# Shaping a minibinder against 4a-hydroxytetrahydrobiopterin dehydratase

The surface that this 72-residue minibinder covered on its target, a bacterial 4a-hydroxytetrahydrobiopterin dehydratase, combined a partly hydrophobic helical face, an exposed β-strand edge and neighbouring loops. Every structure and every effect on binding described here was predicted by computation, not measured.

Target sequence: MTEDQALTEAEIQEFLNTYSNWELRDGWIRRKYGTPGWSHTLMLVNTIGYLAEAGNHHPDLSVGYAAVTVKLQTHKVHAITGKDISLAKKIEETVLWQPEADSPLDGFPKKWVH

Starting binder sequence: SNLRITSDYYFLSGFRAEIVIRDDDDGEPEFTIHFSDEPPDPEGIPPEHKDRTFFGELQRLLDAFLELKRRQ

Here is the predicted structure of the unmutated complex.
């Protein structure tokens, strides 16, 4: 049976090298996402909540008018584990997704989430 | 000012979040949403919470917080 294990700093750094808008600070991996305003911010919070529910692993969130900060740590071990990295990647891929240029989906003219 | 409001929100899965609203350093309302590690109450979602939506709860807390700030 595999237990949750704290990742080494090198393993965490490998993630941060690929996902460069994330940072490790005070024992949490974190990213702040900007939005156009309150209604989009609430859509983002609800999307992240859905992913947390589906993955059965949950971040802490700070929610402003036009920004959401996501913080991840595995509380049981007070450290960053593979669960934190896996959920961080899924959030990033989902909230930054845009249709391909030749997609039947038109997409909006600019990114909503930064 | 240390004005703040705290509430618990229950998702249909039984997953619980603690929601805090307070001013950030610039005096703007900011929510902090902390998902509990503890298992939900095995009796399920309290009846007074079952018709609440996440969007609705955030708006309700914002309205209540702004009202309390106005009374200070």
């Amino acid at each position: 049976m595999t237990e949750d294990q704290a990742l080494t700093e090198a393993e965490i750094q490998e993630f941060l090298n690929t996902y460069s808008n994330w940072e490790l600070r005070d024992g949490w991996i974190r990213r702040k996402y900007g939005t156009p305003g309150w209604s989009h911010t609430l859509m983002l919070v609800n999307t992240i909540g859905y992913l947390a529910e589906a993955g059965n692993h949950h971040p802490d969130l700070s929610v402003g008018y036009a920004a959401v900060t996501v913080k991840l740590q595995t509380h049981k071990v007070h450290a960053i584990t593979g669960k934190d990295i896996s959920l961080a990647k899924k959030i990033e891929e989902t909230v930054l997704w845009q249709p391909e240029a030749d997609s039947p989906l038109d997409g909006f003219p600019k990114k909503w989430v930064h | 000012s240390n004005l703040r409001i705290t509430s618990d929100y229950y998702f249909l899965s039984g997953f619980r979040a603690e929601i805090v609203i307070r001013d950030d350093d610039d005096g703007e309302p900011e929510f902090t949403i902390h998902f509990s590690d503890e298992p939900p109450d095995p009796e399920g979602i309290p009846p007074e919470h079952k018709d609440r939506t996440f969007f609705g709860e955030l708006q309700r807390l914002l309205d209540a917080f702004l009202e309390l700030k106005r009374r200070q």

The target's helical face carried Trp38, Leu42, Val45, Asn46, Gly49 and Glu53. Its strand ran from Asp60 to Gly64, with His58, Pro59 and His75 in loops nearby. The starting binder paired its third strand with that edge and laid its first helix against the helical face. All swaps below were in the binder, and each mutant was built from, and compared with, the best design so far.

## 1. p.Phe31Leu

The swap p.Phe31Leu was predicted to be neutral and was not kept. In the binder's third strand, Phe31 had rested against target Trp38 and formed a backbone hydrogen bond with target Val63. Leucine preserved both and also packed against Val63, while binder Glu30 gained a hydrogen bond to target Ser62. An aromatic ring therefore seemed dispensable here.

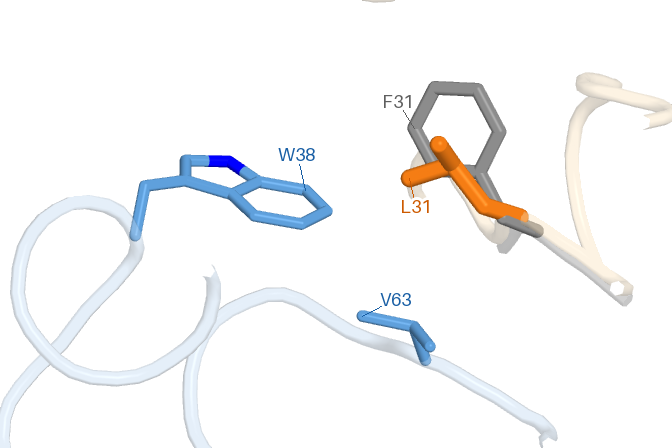
The p.Phe31Leu swap beside target Trp38 and Val63, with the old side chain in gray, the new one in orange and target residues in blue. Each close-up shows one of several predicted models, with close polar atoms joined by dashes; the discussion ignores those that don't recur across predictions.

## 2. p.Phe31Val

With p.Phe31Val, the mutant came out behind the starting design in the prediction. It could not be placed reliably on the target, so the fate of the contacts with target Trp38 and Val63 was unknown. Valine is shorter than phenylalanine or leucine and may have lacked the necessary reach.

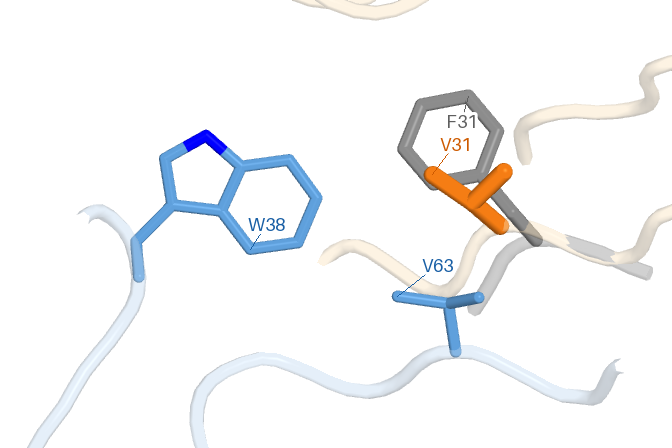
The p.Phe31Val swap with target Trp38 and Val63.

## 3. p.Ile33Asn

Further along the third strand, p.Ile33Asn was predicted to impair binding. Binder Ile33 had met target Leu61 through both backbone hydrogen bonding and side-chain packing. The mutant yielded no dependable model of the complex, but a polar amide would plausibly be a poor partner for leucine.

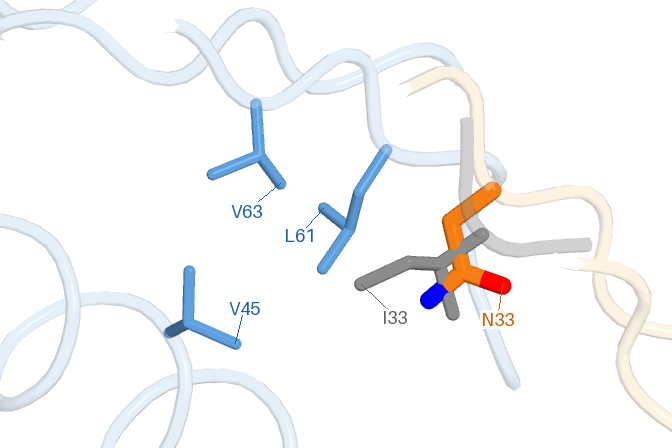
The p.Ile33Asn swap with target Val45, Leu61 and Val63.

## 4. p.Phe35Trp

The swap p.Phe35Trp was predicted to boost binding greatly, and this mutant became the best design so far. Phe35, in the binder's third strand, had leaned on target His58 alone. Tryptophan extended that packing to target Pro59 and Leu61 and hydrogen-bonded to His58. Elsewhere, binder Ser13 gained a backbone hydrogen bond to target Glu53, and binder Phe54 reached target Gly49. Indole offers more surface than a phenyl ring, plus a hydrogen-bond donor, and either could have helped.

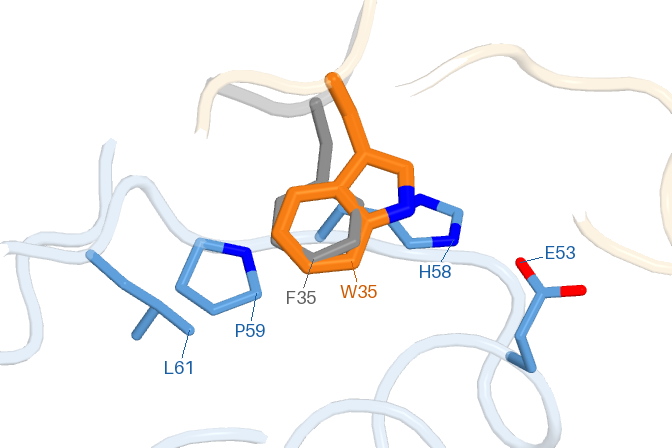
The p.Phe35Trp swap with target Glu53, His58, Pro59 and Leu61.

## 5. p.Phe54Asn

In the binder's first helix, p.Phe54Asn was predicted to be strongly deleterious. Phe54 had covered target Val45, Asn46 and Gly49, whereas asparagine made no lasting contact. Binder Trp35 also lost its hydrogen bond to target His58, and a new one from binder Gln59 to target Trp38 did not compensate. Glycine leaves a hollow on a helix surface, which the large ring had probably filled.

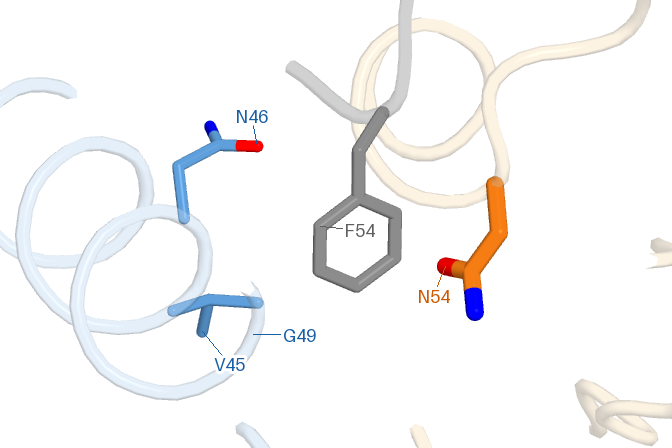
The p.Phe54Asn swap with target Val45, Asn46 and Gly49.

## 6. p.His34Thr

The prediction put p.His34Thr far behind the best design so far. His34, in the binder's third strand, had both touched and hydrogen-bonded to target Asp60. Threonine stayed in contact but lost the bond, perhaps because its hydroxyl lay too near the backbone to reach the carboxylate. The binder's helix also lost contacts with target Met43 and Asn46.

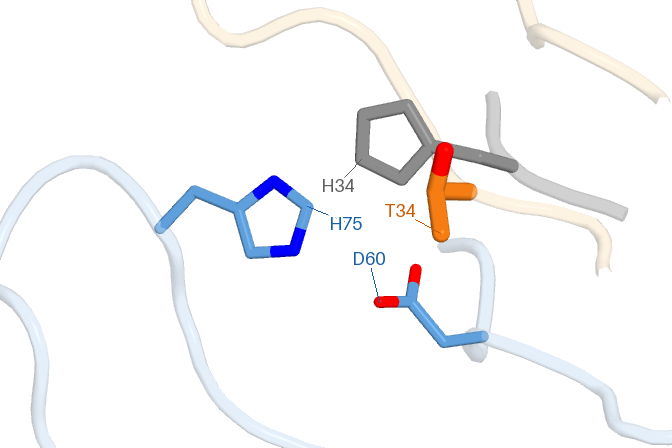
The p.His34Thr swap with target Asp60 and His75.

## 7. p.Phe11Asp

In the binder's first strand, p.Phe11Asp was predicted to diminish binding sharply. Phe11 had lain against target Glu53. Aspartate did too, and it hydrogen-bonded to target His58, but it brought a negative charge close to the glutamate. Repulsion probably unsettled the region: binder Ser13 lost its backbone hydrogen bond to Glu53, and binder Trp35 lost its bond to His58 and its contact with target Pro59.

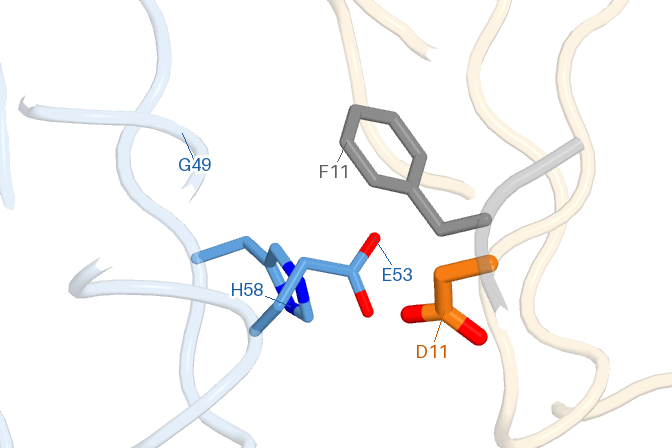
The p.Phe11Asp swap with target Gly49, Glu53 and His58.

## 8. p.Phe55Tyr

The mutant carrying p.Phe55Tyr came out behind in the prediction. Like phenylalanine at this position in the binder's helix, tyrosine sat against target Leu42, Met43 and Asn46, with its backbone hydrogen-bonded to Asn46. The unchanged contacts did not explain the result.

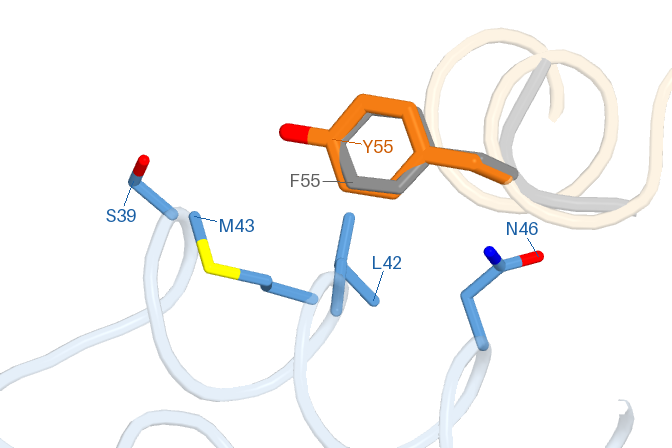
The p.Phe55Tyr swap with target Ser39, Leu42, Met43 and Asn46.

## 9. p.Phe11Lys

The swap p.Phe11Lys was predicted to impair binding severely. Lysine might have turned binder Phe11's packing against target Glu53 into a salt bridge, but no trustworthy arrangement of the complex emerged. Since both charges had fared badly, the position seemed to prefer a nonpolar side chain despite its acidic neighbour.

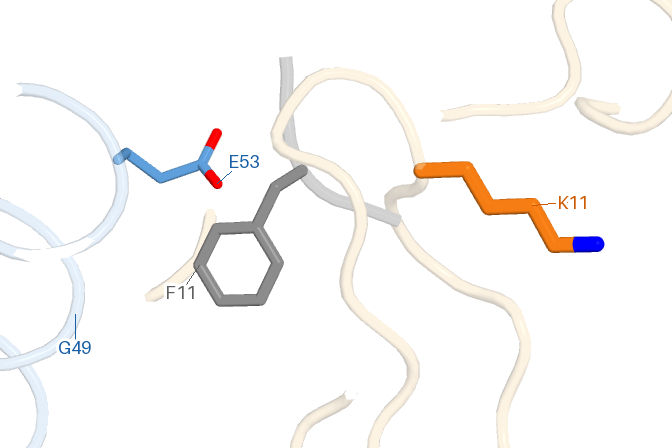
The p.Phe11Lys mutant laid onto the earlier design's pose, with target Gly49 and Glu53.

## 10. p.Ser13Tyr

In a binder loop, p.Ser13Tyr was predicted to be highly deleterious. Ser13 had hydrogen-bonded to target Glu53 through both backbone and side chain, whereas tyrosine only grazed it. Binder Phe15 picked up target Asn56, but the binder's helix lost packing against target Met43, Asn46 and Gly49. The ring was probably too bulky to let the loop sit close to the carboxylate.

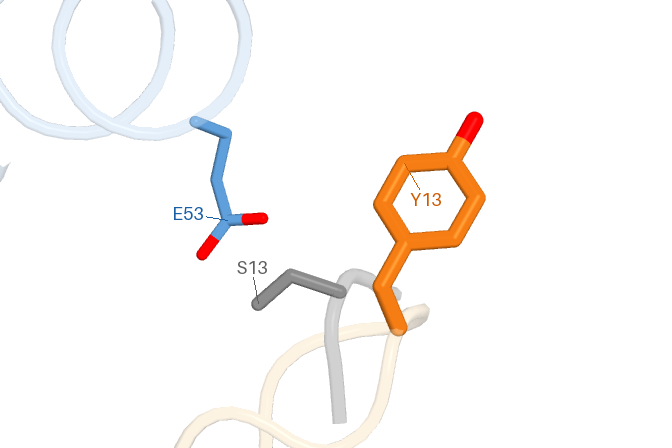
The p.Ser13Tyr swap with target Glu53.

## 11. p.Ser13Tyr/p.Glu30Asp

Together, p.Ser13Tyr/p.Glu30Asp came out far behind in the prediction. Binder Ser13 had held target Glu53, while Glu30, in the binder's third strand, had merely brushed target Ser62 and Val63. The mutant's placement was too uncertain to assign contacts. Tyr13 alone had already fared very badly, so Asp30 evidently offered no rescue, though its own effect remained unknown.

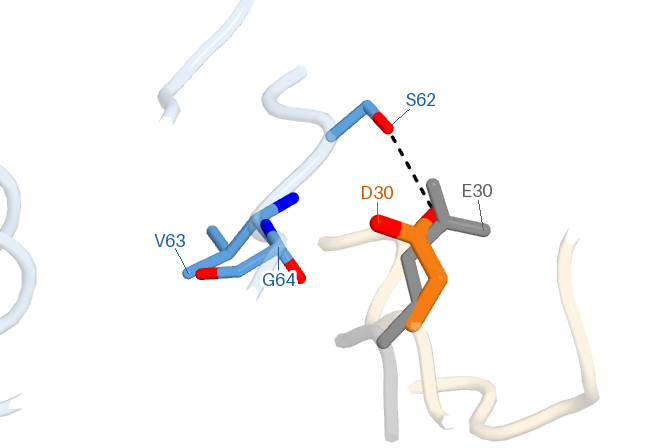
The p.Glu30Asp swap with target Ser62, Val63 and Gly64.

## 12. p.Phe55Gly

The swap p.Phe55Gly was predicted to improve binding and was carried forward alongside Trp35. Glycine gave up the ring's packing against target Leu42, Met43 and Asn46 but kept the backbone hydrogen bond to Asn46. Binder Phe54 exchanged target Asn46 for Leu61, and binder Leu58 gained target Trp38 and Val63. Although glycine usually destabilizes helices, removing bulk may have let these neighbours settle in, a reading consistent with the poorer showing of the larger tyrosine.

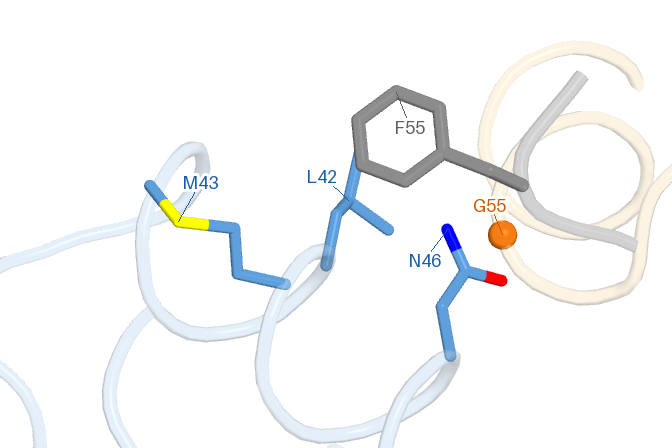
The p.Phe55Gly swap with target Leu42, Met43 and Asn46.

## 13. p.Gln59Met

One helical turn further on, p.Gln59Met was predicted to diminish binding. Binder Gln59 had rested on target Trp38 and hydrogen-bonded to it. Methionine contacted target Leu42 instead, and binder Leu58 lost its hold on target Trp38 and Val63. Glutamine's amide, a good partner for an indole NH, may have helped to position the helix.

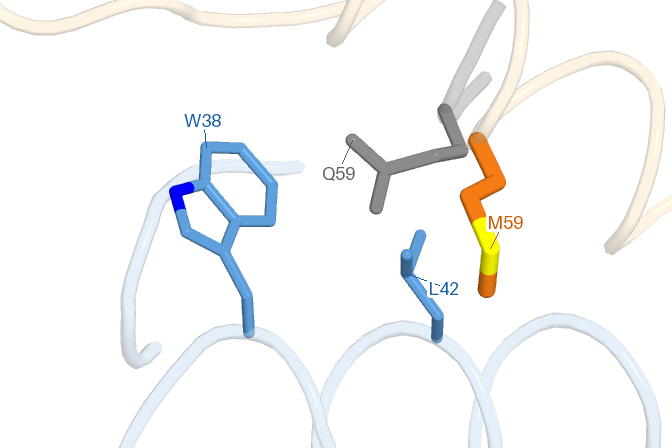
The p.Gln59Met swap with target Trp38 and Leu42.

## 14. p.Trp35Asn

The p.Trp35Asn mutant came out level in the prediction, so tryptophan stayed. Binder Trp35 had by then been lying against target His58 and Pro59, with a backbone hydrogen bond to target Asp60. Asparagine kept that bond and the His58 packing, and added hydrogen bonds to Asp60 and the backbone of His58 and Pro59, while binder Phe54 lost target Gly49. Polar bonds apparently made up for the smaller surface. Both side chains can donate a hydrogen bond, which the original phenylalanine ring could not.

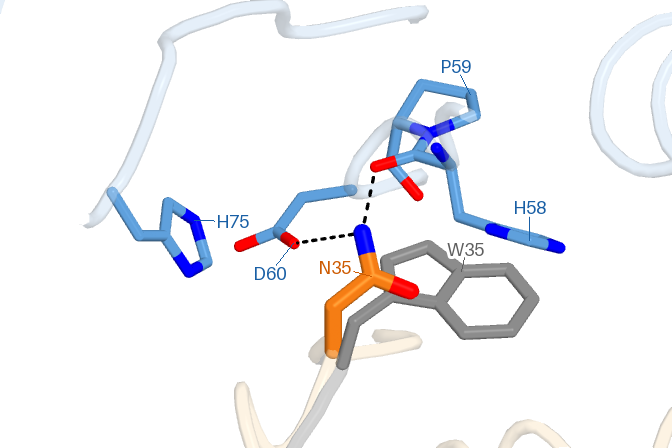
The p.Trp35Asn swap with target His58, Pro59, Asp60 and His75.

## 15. p.Ile33Leu

The swap p.Ile33Leu was predicted to be deleterious. Leucine maintained the backbone pairing with target Leu61 but lost isoleucine's side-chain contact with it, and binder Phe54 slipped off target Gly49. With asparagine also disfavored, the position seemed to need isoleucine's β-branched shape as well as its hydrophobicity.

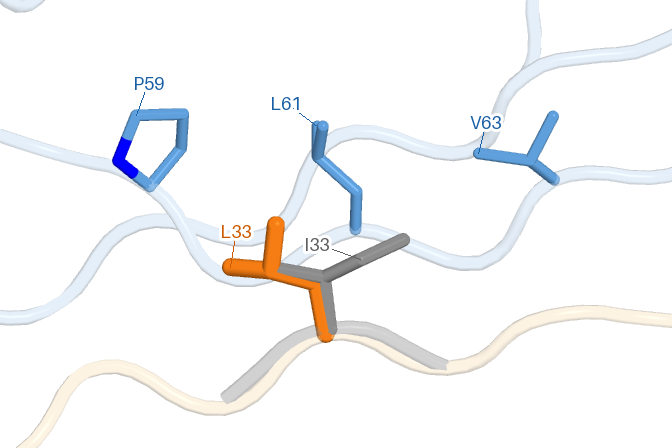
The p.Ile33Leu swap with target Pro59, Leu61 and Val63.

## 16. p.Phe31Leu/p.Phe54Tyr

The pair p.Phe31Leu/p.Phe54Tyr was predicted to impair binding greatly. Binder Phe31 had contacted target Trp38 and Val63, and binder Phe54 had nestled among target Val45, Gly49 and Leu61. The mutant gave no reliable complex for comparison. Burying a hydroxyl in that nonpolar hollow could have been costly, but Leu31 had been tried alone only in the starting design, so neither swap could be blamed individually.

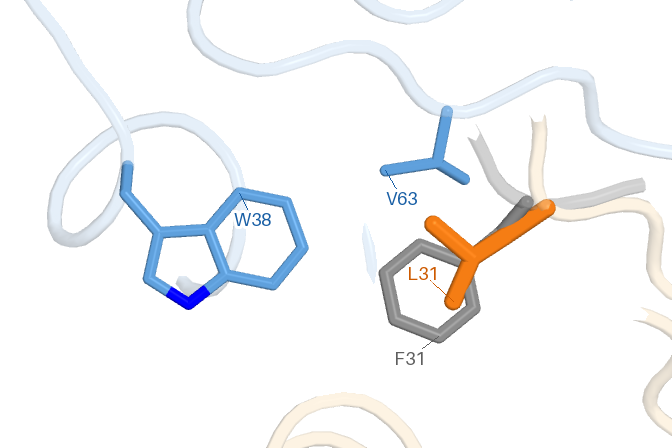
The p.Phe31Leu swap with target Trp38 and Val63.

## 17. p.Phe11Ala/p.Leu12Pro

With p.Phe11Ala/p.Leu12Pro, the mutant came out ahead in the prediction, and both swaps were kept. Binder Phe11 had touched target Gly49 and Glu53, and alanine retained only Glu53. In the adjoining binder loop, proline packed against Glu53, which Leu12 had scarcely reached. Proline may have stiffened the loop while alanine kept position 11 nonpolar, but their contributions could not be separated.

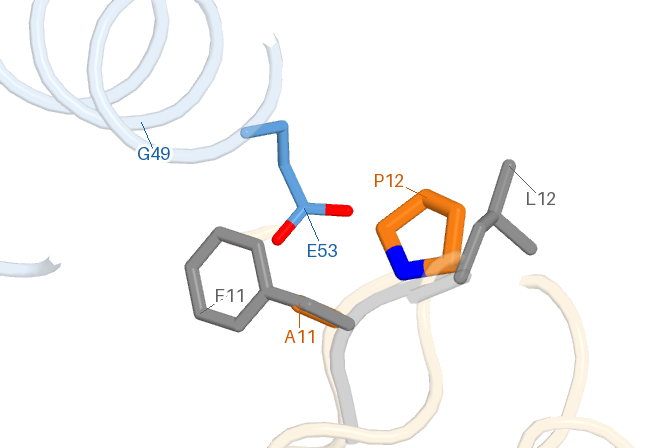
The p.Phe11Ala/p.Leu12Pro swaps with target Gly49 and Glu53.

## 18. p.His34Asn

The swap p.His34Asn was predicted to leave binding about unchanged, and histidine was retained. Asparagine reproduced both the packing and the hydrogen bond with target Asp60. Set beside threonine, which had lost that bond, this suggested that reaching the carboxylate with a donor mattered more than having a ring.

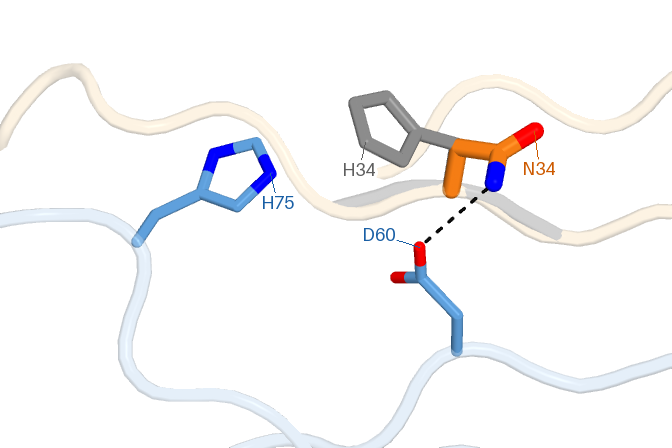
The p.His34Asn swap with target Asp60 and His75.

## What this target wants from a binder

The best design overall was mutant 17, which carried p.Phe11Ala/p.Leu12Pro/p.Phe35Trp/p.Phe55Gly. It came out far ahead of the start in the prediction, with a confidently modelled interface.

Final binder sequence: SNLRITSDYYAPSGFRAEIVIRDDDDGEPEFTIHWSDEPPDPEGIPPEHKDRTFGGELQRLLDAFLELKRRQ

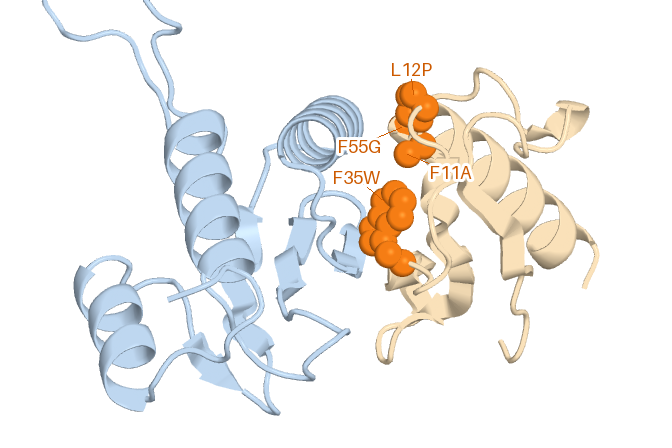
The whole final complex, with the target in pale blue, the binder in pale orange and the side chains that differ from the start as orange spheres.

Along the target's strand edge, the predictions favored backbone pairing from binder positions 31 and 33 to target Val63 and Leu61. Binder position 31 suited phenylalanine or leucine better than valine, and 33 suited isoleucine better than leucine or asparagine. Histidine or asparagine at 34 supplied a hydrogen bond to target Asp60 that threonine did not. At 35, tryptophan or asparagine combined packing with hydrogen bonding around target His58 and Pro59.

On the helical face, the predictions favored binder Phe54 over the hollow at target Gly49, glycine rather than an aromatic ring at binder position 55, and a hydrogen-bonding glutamine at 59 beside target Trp38. Binder Leu58 and Leu62 also met Trp38, and binder Phe15 and Asp37 met target His58 and His75 respectively, but none of these was varied.

Around target Glu53, the favored arrangement was a small, hydrogen-bonding Ser13 in the binder, preceded by Ala11 and Pro12 as a pair. The binder changes that the predictions most strongly disfavored included either charge at 11, a bulky ring at 13, threonine at 34 and a small polar side chain at 54.